# An antibody Fv against a Bacteroides AraC/XylS-type helix-turn-helix protein

The starting design pairs heavy-chain (HC) and light-chain (LC) variable domains against an HTH araC/xylS-type domain-containing protein from Bacteroides.

Starting design: VH: QVQLVESGPALVKPTQTLTLTCSFSGFSLSDRRVGVSWIRQPPGKALEWLALIISQDIKFYSSSLKTRLTISKDTSKSQVVLTMTNMDPVDTATYYCARKPLSNSDRKDAIDLWGRGTLVTVSS VL: QPVLTQPPSASGTPGQRVTISCSGSSSNIGIFGVSWYQQVPGTAPKLLIYGNNERASGVPDRFSGSKSATSASLAISGLQSEDEADYYCAAEQSSEIFELVFGGGTKLTVL

Target: MLNDLNTNENRLDKALHYDGFSGFRDFINFHRLQYFKEQARLQKDLSVKELMFMSGFTSRSSFYRYFANVEKMSPGEYMDMLHAENK

Binder residues carry an HC or LC label, and unlabelled residues are the target's. Numbering runs sequentially along each chain, not by an antibody scheme.

CDR-H3 hydrogen-bonds to the target backbone between K44 and V48 and reaches across to D80. Acidic residues from both chains pair with K49 and R60, while CDR-H2 meets E50 and F53, and CDR-L1 rests against Y64. All structures and outcomes here are a computer model's assessment, not measurements. Each variant is made from the best design so far, the working design.

## R to T at HC position 32, E to R at LC position 96

HC R32 rests on L46, while LC E96 hydrogen-bonds to S59 and the R60 backbone. This variant is predicted to bind far less well than the starting design and has no reliable pose. One possible cause is the new positive charge near R60.

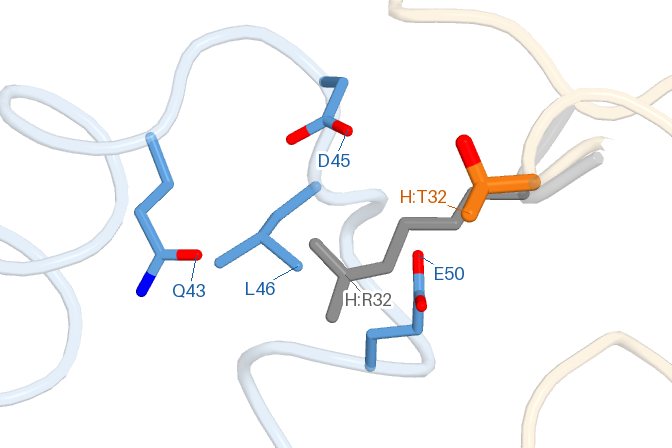
R to T at HC position 32, overlaid on the earlier pose near L46 and E50, with the old side chain gray, the new one orange and target residues blue. Only one of the repeated predictions is pictured each time, with dashes for its possible hydrogen bonds; the text counts only contacts that most of the models share.

## F to Y at HC position 60, E to Y at LC position 96

HC F60 lies against K49, and LC E96 holds S59 and R60. The substitutions seem to strongly disfavor complex formation in the model. The binder's placement is uncertain, but removing the LC acid near R60 may again be costly.

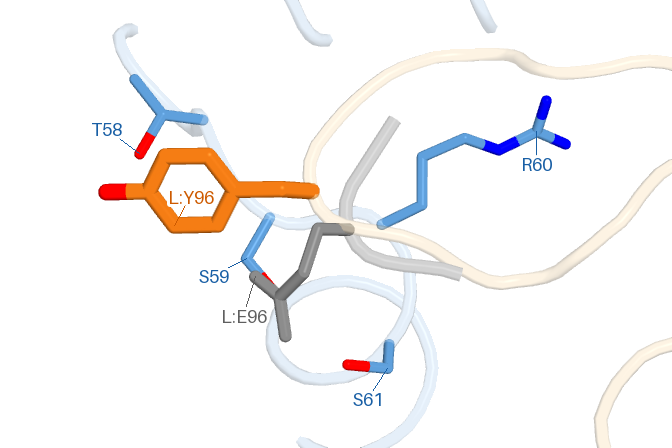
E to Y at LC position 96, beside S59, R60 and S61.

## R to I at HC position 32, Q to G at LC position 93, F to W at LC position 98

HC R32 contacts L46, LC Q93 grazes R60, and LC F98 lies against K49 and R60. The prediction is a large regression, without a trustworthy pose. Glycine may loosen CDR-L3, or tryptophan may crowd it.

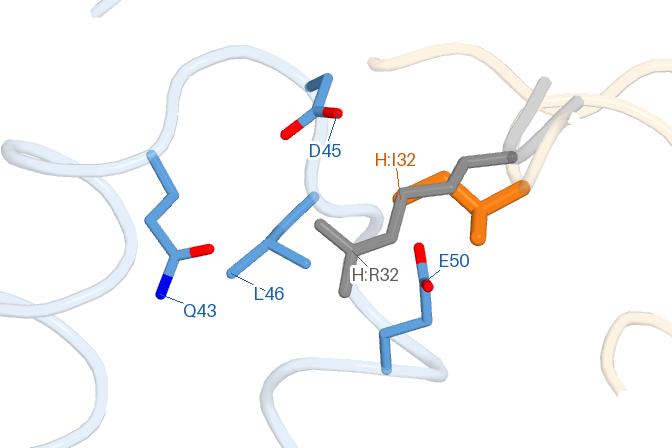
R to I at HC position 32, overlaid on the earlier pose near D45, L46 and E50.

## F to Y at HC position 60, S to P at HC position 105, R to V at HC position 107

HC F60 touches K49. HC S105 and HC R107 both meet G76 and hold D80, by a hydrogen bond and a salt bridge respectively. With these substitutions, the modelled binder falls far behind and cannot be placed confidently. Neither proline nor valine can supply those polar bonds, which may contribute.

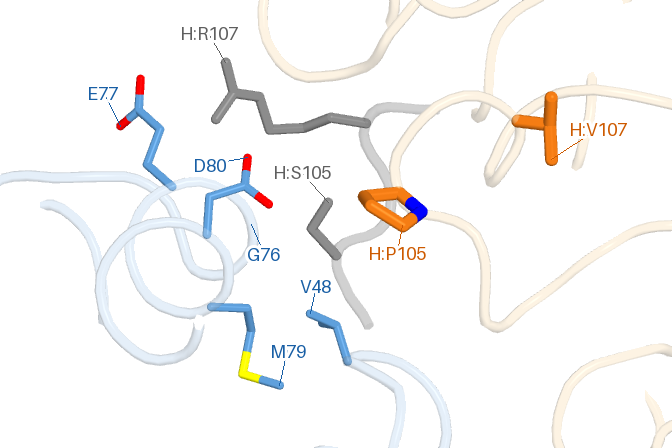
S to P at HC position 105 and R to V at HC position 107, overlaid on the earlier pose near G76 and D80.

## R to H at HC position 32, N to R at HC position 104

HC R32 touches L46. HC N104 bonds to the backbone of K44, L46 and V48 and rests against H83. Together, the substitutions favor predicted binding, and both enter the working design.

HC H32 adds contact with D45 and a hydrogen bond to E50. HC R104 keeps the backbone bonds, adds others to A40 and Q43, and lies along K44 and M79, although HC S105 loses its bond to D80. Arginine's long, positive side chain plausibly suits the carbonyls exposed where a helix ends, but either substitution could supply the gain.

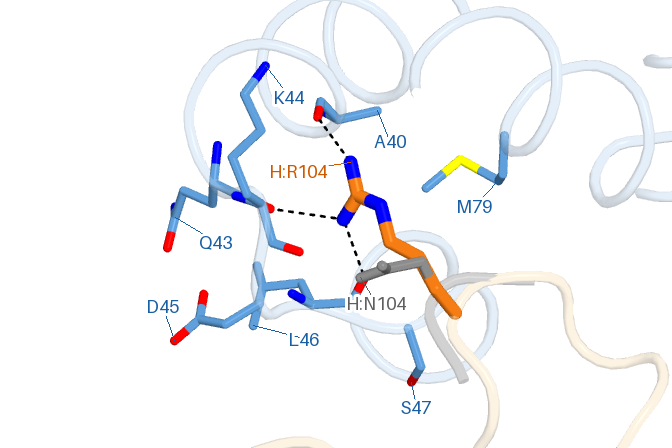
N to R at HC position 104, among A40, Q43, K44, L46 and M79.

## I to F at HC position 54, R to K at HC position 104

HC I54 only brushes K49 and E50, whereas HC R104 holds the backbone network. This variant falls far short in predicted binding, with no dependable pose. Lysine keeps the charge without arginine's spread of hydrogen-bond donors, but asparagine is tolerated there, so the bulky phenylalanine is also suspect.

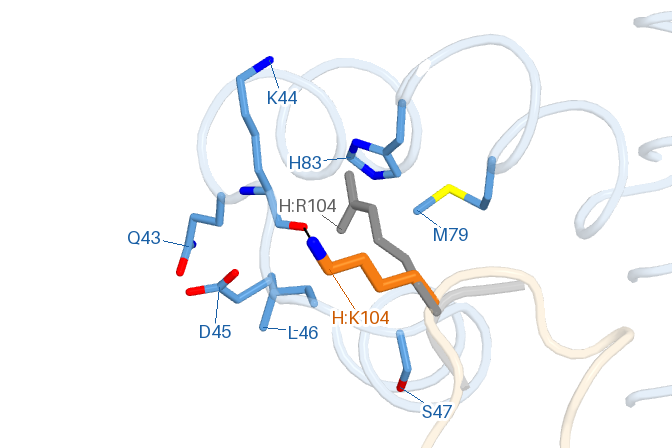
R to K at HC position 104, near Q43, K44 and L46.

## F to W at LC position 32, S to G at LC position 95

LC F32 sits against R60 and Y64, and LC S95 pairs backbone to backbone with S61. Modelled complex formation appears much less favorable, and the pose is unresolved. The larger ring may not fit, or glycine may make the paired backbone too flexible.

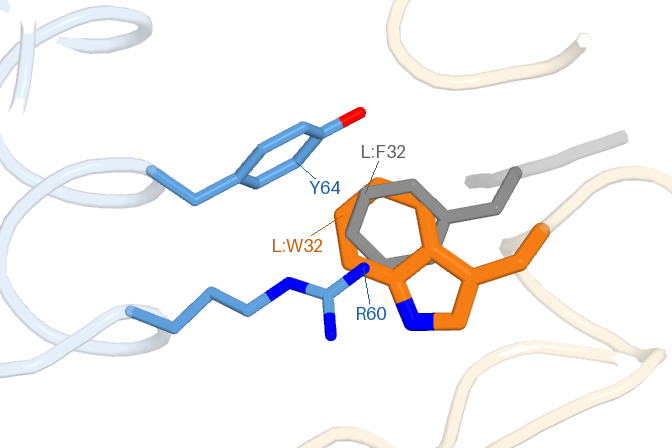
F to W at LC position 32, beside R60 and Y64.

## I to K at HC position 54, S to T at HC position 105

HC I54 skims K49 and E50, and HC S105 rests on G76. The computed result is a steep regression, with no reliable contacts to inspect. Lysine may repel K49, and branched threonine may crowd G76.

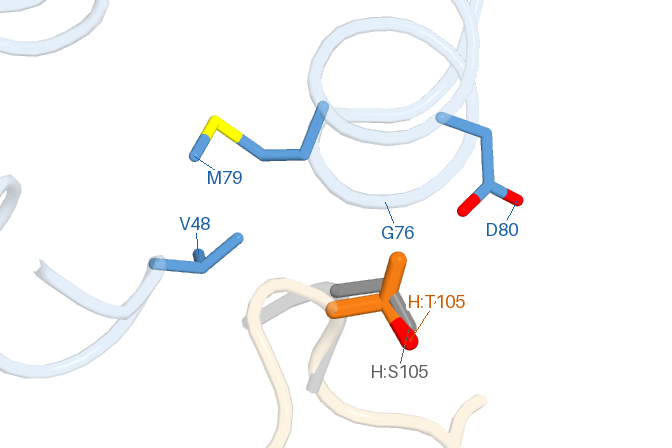
S to T at HC position 105, near G76 and D80.

## Q to R at HC position 56, I to N at LC position 97, E to N at LC position 99

HC Q56 grazes M54, LC I97 grazes F53, T58 and R60, and LC E99 makes no lasting contact. With these substitutions, the binder is predicted to outperform the working design, and all three are carried forward.

HC R56 now packs against M54, while both asparagines stay peripheral. HC L52 and HC F60 settle against K49, though HC K100 brings a like charge near it and CDR-H1 loses packing on L46 and S47. Arginine's reach toward M54 and acidic E50 may help, but its effect is not isolated.

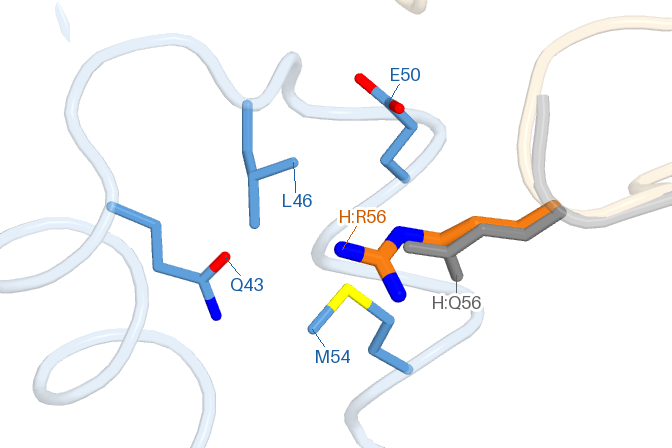
Q to R at HC position 56, near E50 and M54.

## S to A at HC position 105, N to H at LC position 97

HC S105 contacts G76, and LC N97 lightly touches T58, S59 and R60. Applied to the working design, the pair disfavors predicted binding.

HC A105 still meets G76, but LC H97 has no stable partner. LC Q93 gains a backbone bond to R60, while HC L52 loses its packing on K49 and LC F98 its packing on R60. These indirect losses may explain the decline.

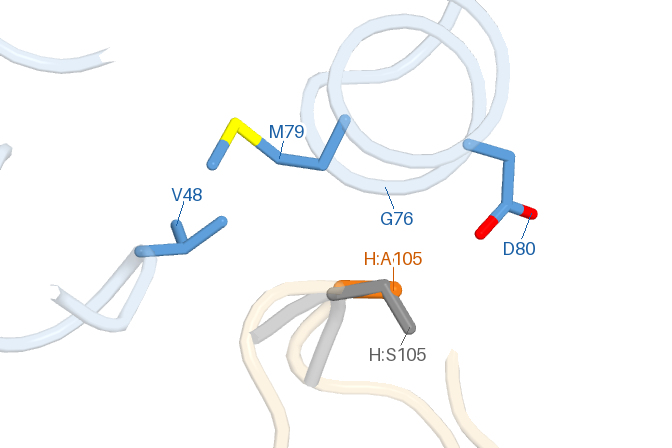
S to A at HC position 105, near V48, G76 and D80.

## S to E at HC position 105, R to D at HC position 107

Both original residues touch G76, and HC R107 forms a salt bridge with D80. This variant is expected to bind far more weakly than the working design.

HC E105 presses a negative charge against D80, HC D107 loses steady contact, and HC R104 releases A40 and Q43. Trading attraction to D80 for repulsion is the likely problem.

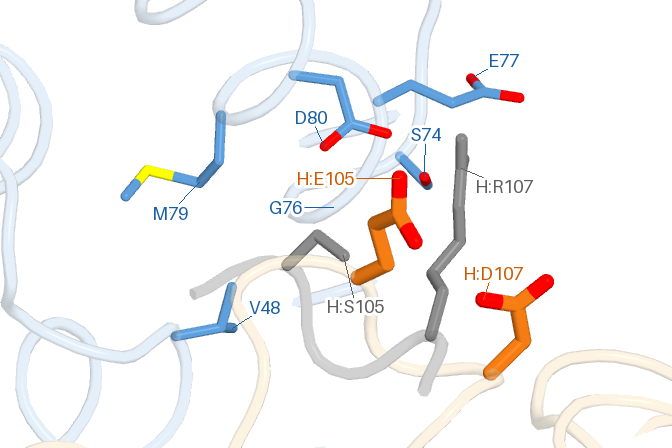
S to E at HC position 105 and R to D at HC position 107, near G76, E77 and D80.

## S to N at HC position 55, S to H at HC position 103, F to V at LC position 98

HC S55 hydrogen-bonds to E50, HC S103 brushes S47, and LC F98 lies against K49 and R60. Predicted complex formation seems about unchanged, so the working design stays.

HC N55 keeps the E50 bond and adds packing, while HC H103 and LC V98 make only glancing contact. HC D106 loses its salt bridges to K49 and R60, and HC S105 gains a bond to the G76 backbone. Gains and losses may cancel.

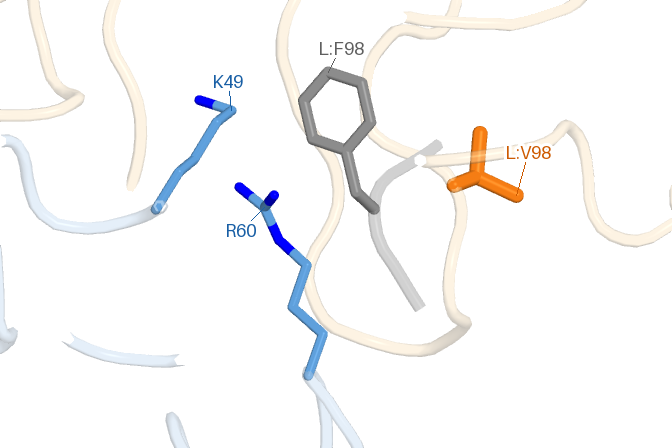
F to V at LC position 98, beside K49 and R60.

## S to H at HC position 55, R to Q at HC position 104

HC S55 bonds to E50, and HC R104 to the backbone between A40 and V48. The model finds essentially no change, and neither substitution is kept.

HC H55 scarcely reaches E50. HC Q104 retains bonds to K44 and V48 and gains contact with D45 and a hydrogen bond to H83, which may offset its smaller backbone network.

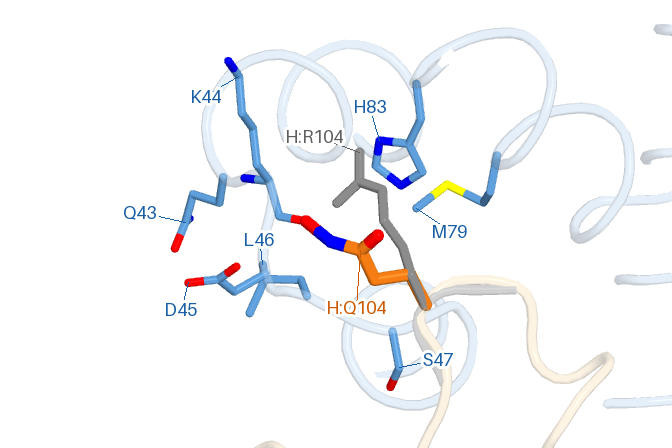
R to Q at HC position 104, near K44, D45 and H83.

## I to E at HC position 54, R to H at HC position 107, F to L at LC position 32

HC I54 grazes K49 and E50, HC R107 pairs with D80, and LC F32 meets R60 and Y64. With these replaced, the binder does far worse in prediction and has no credible pose. A weakened D80 pairing, lost aromatic packing or an acid near E50 could each contribute.

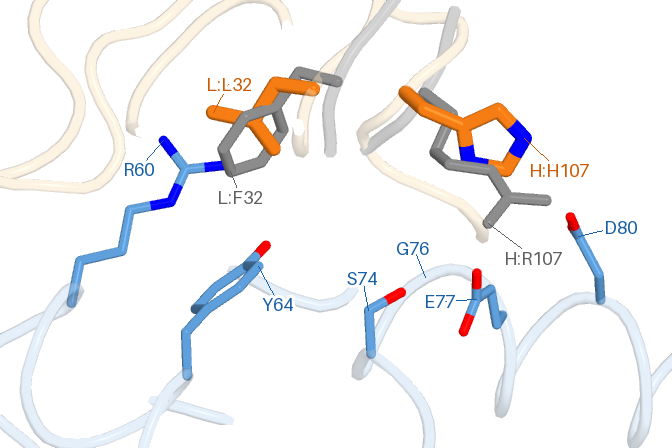
R to H at HC position 107 and F to L at LC position 32, with D80, R60 and Y64.

## L to W at HC position 102, R to N at HC position 107

HC L102 brushes S47 and K49, while HC R107 engages G76 and D80. The pair strongly disfavors computed binding and leaves the pose uncertain. Asparagine cannot form the salt bridge, though tryptophan's bulk may also matter.

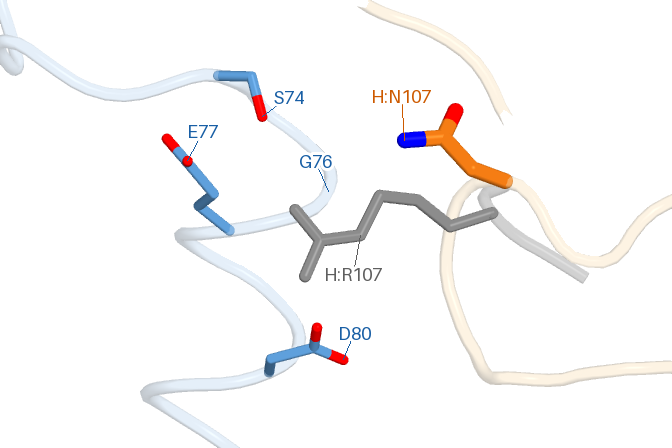
R to N at HC position 107, overlaid on the earlier pose near G76, E77 and D80.

## H to R at HC position 32, D to W at HC position 106

HC H32 touches D45. HC D106 rests on V48, pairs with K49 and R60, and hydrogen-bonds to Y64. This variant is predicted to trail the working design by a wide margin, with no settled pose. Since the starting design accommodates HC R32, the large neutral ring between two positive charges is the likelier cause.

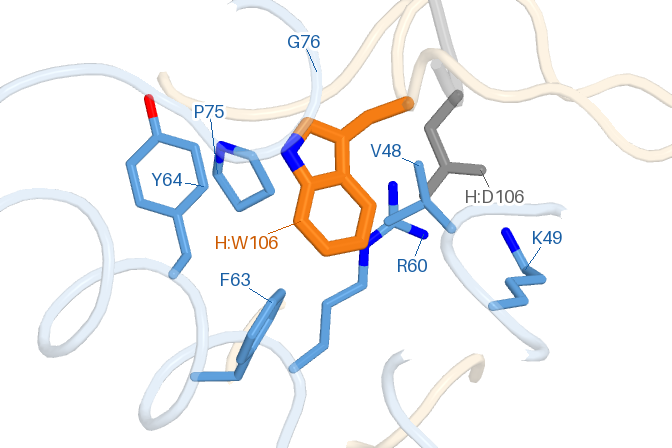
D to W at HC position 106, among V48, K49, R60 and Y64.

## P to I at HC position 101, S to I at LC position 94

HC P101 has no persistent target contact, while LC S94 makes a backbone bond with S61 and touches Y64. The substitutions seem to favor complex formation in the model, and both are kept.

LC I94 packs against R60, S61 and Y64 in place of that bond, suggesting that this surface rewards a larger nonpolar side chain. HC H32 regains L46 and its hydrogen bond to E50. HC I101 still makes no steady contact, so any contribution is presumably indirect.

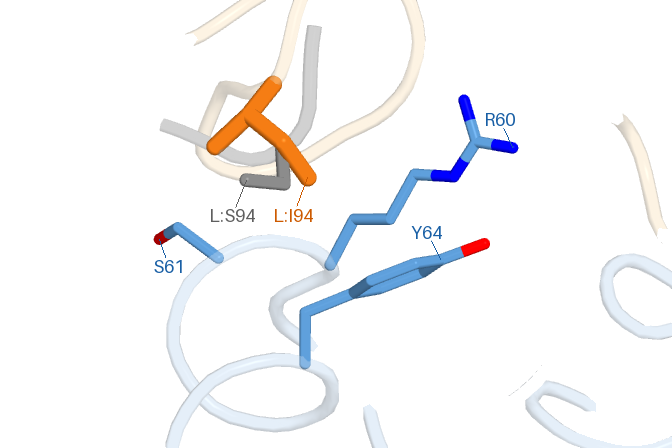
S to I at LC position 94, beside R60, S61 and Y64.

## The final design and what the target wants

This last working design is the best overall, with far better predicted binding than the start. It carries HC H32, HC R56, HC I101, HC R104, LC I94, LC N97 and LC N99, and its interface is modelled confidently.

Final design: VH: QVQLVESGPALVKPTQTLTLTCSFSGFSLSDHRVGVSWIRQPPGKALEWLALIISRDIKFYSSSLKTRLTISKDTSKSQVVLTMTNMDPVDTATYYCARKILSRSDRKDAIDLWGRGTLVTVSS VL: QPVLTQPPSASGTPGQRVTISCSGSSSNIGIFGVSWYQQVPGTAPKLLIYGNNERASGVPDRFSGSKSATSASLAISGLQSEDEADYYCAAEQISENFNLVFGGGTKLTVL

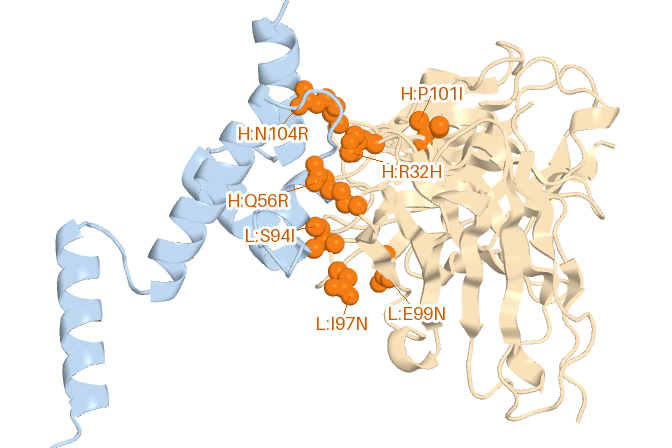
The final complex, with the target pale blue, the binder pale orange and side chains that differ from the start as orange spheres.

The predictions favor matching the target's charges patch by patch. Acids at HC 106, HC 109 and LC 92 meet the K49 and R60 patch, while arginines at HC 56 and HC 107 pair with E50 and D80. HC 104 suits a hydrogen-bond donor that reaches the backbone around K44, either arginine or, in one comparable variant, glutamine. Polar residues at HC 32 and HC 55 serve E50, and nonpolar side chains at LC 31, LC 32 and LC 94 cover the surface around Y64.

The predictions argue against placing acids near D80, giving up HC R107, HC D106 or LC E96, replacing HC I54 or LC F32, and adding glycine to CDR-L3. Because every variant combines substitutions, these remain inferences about individual positions, firmest where different replacements give the same result.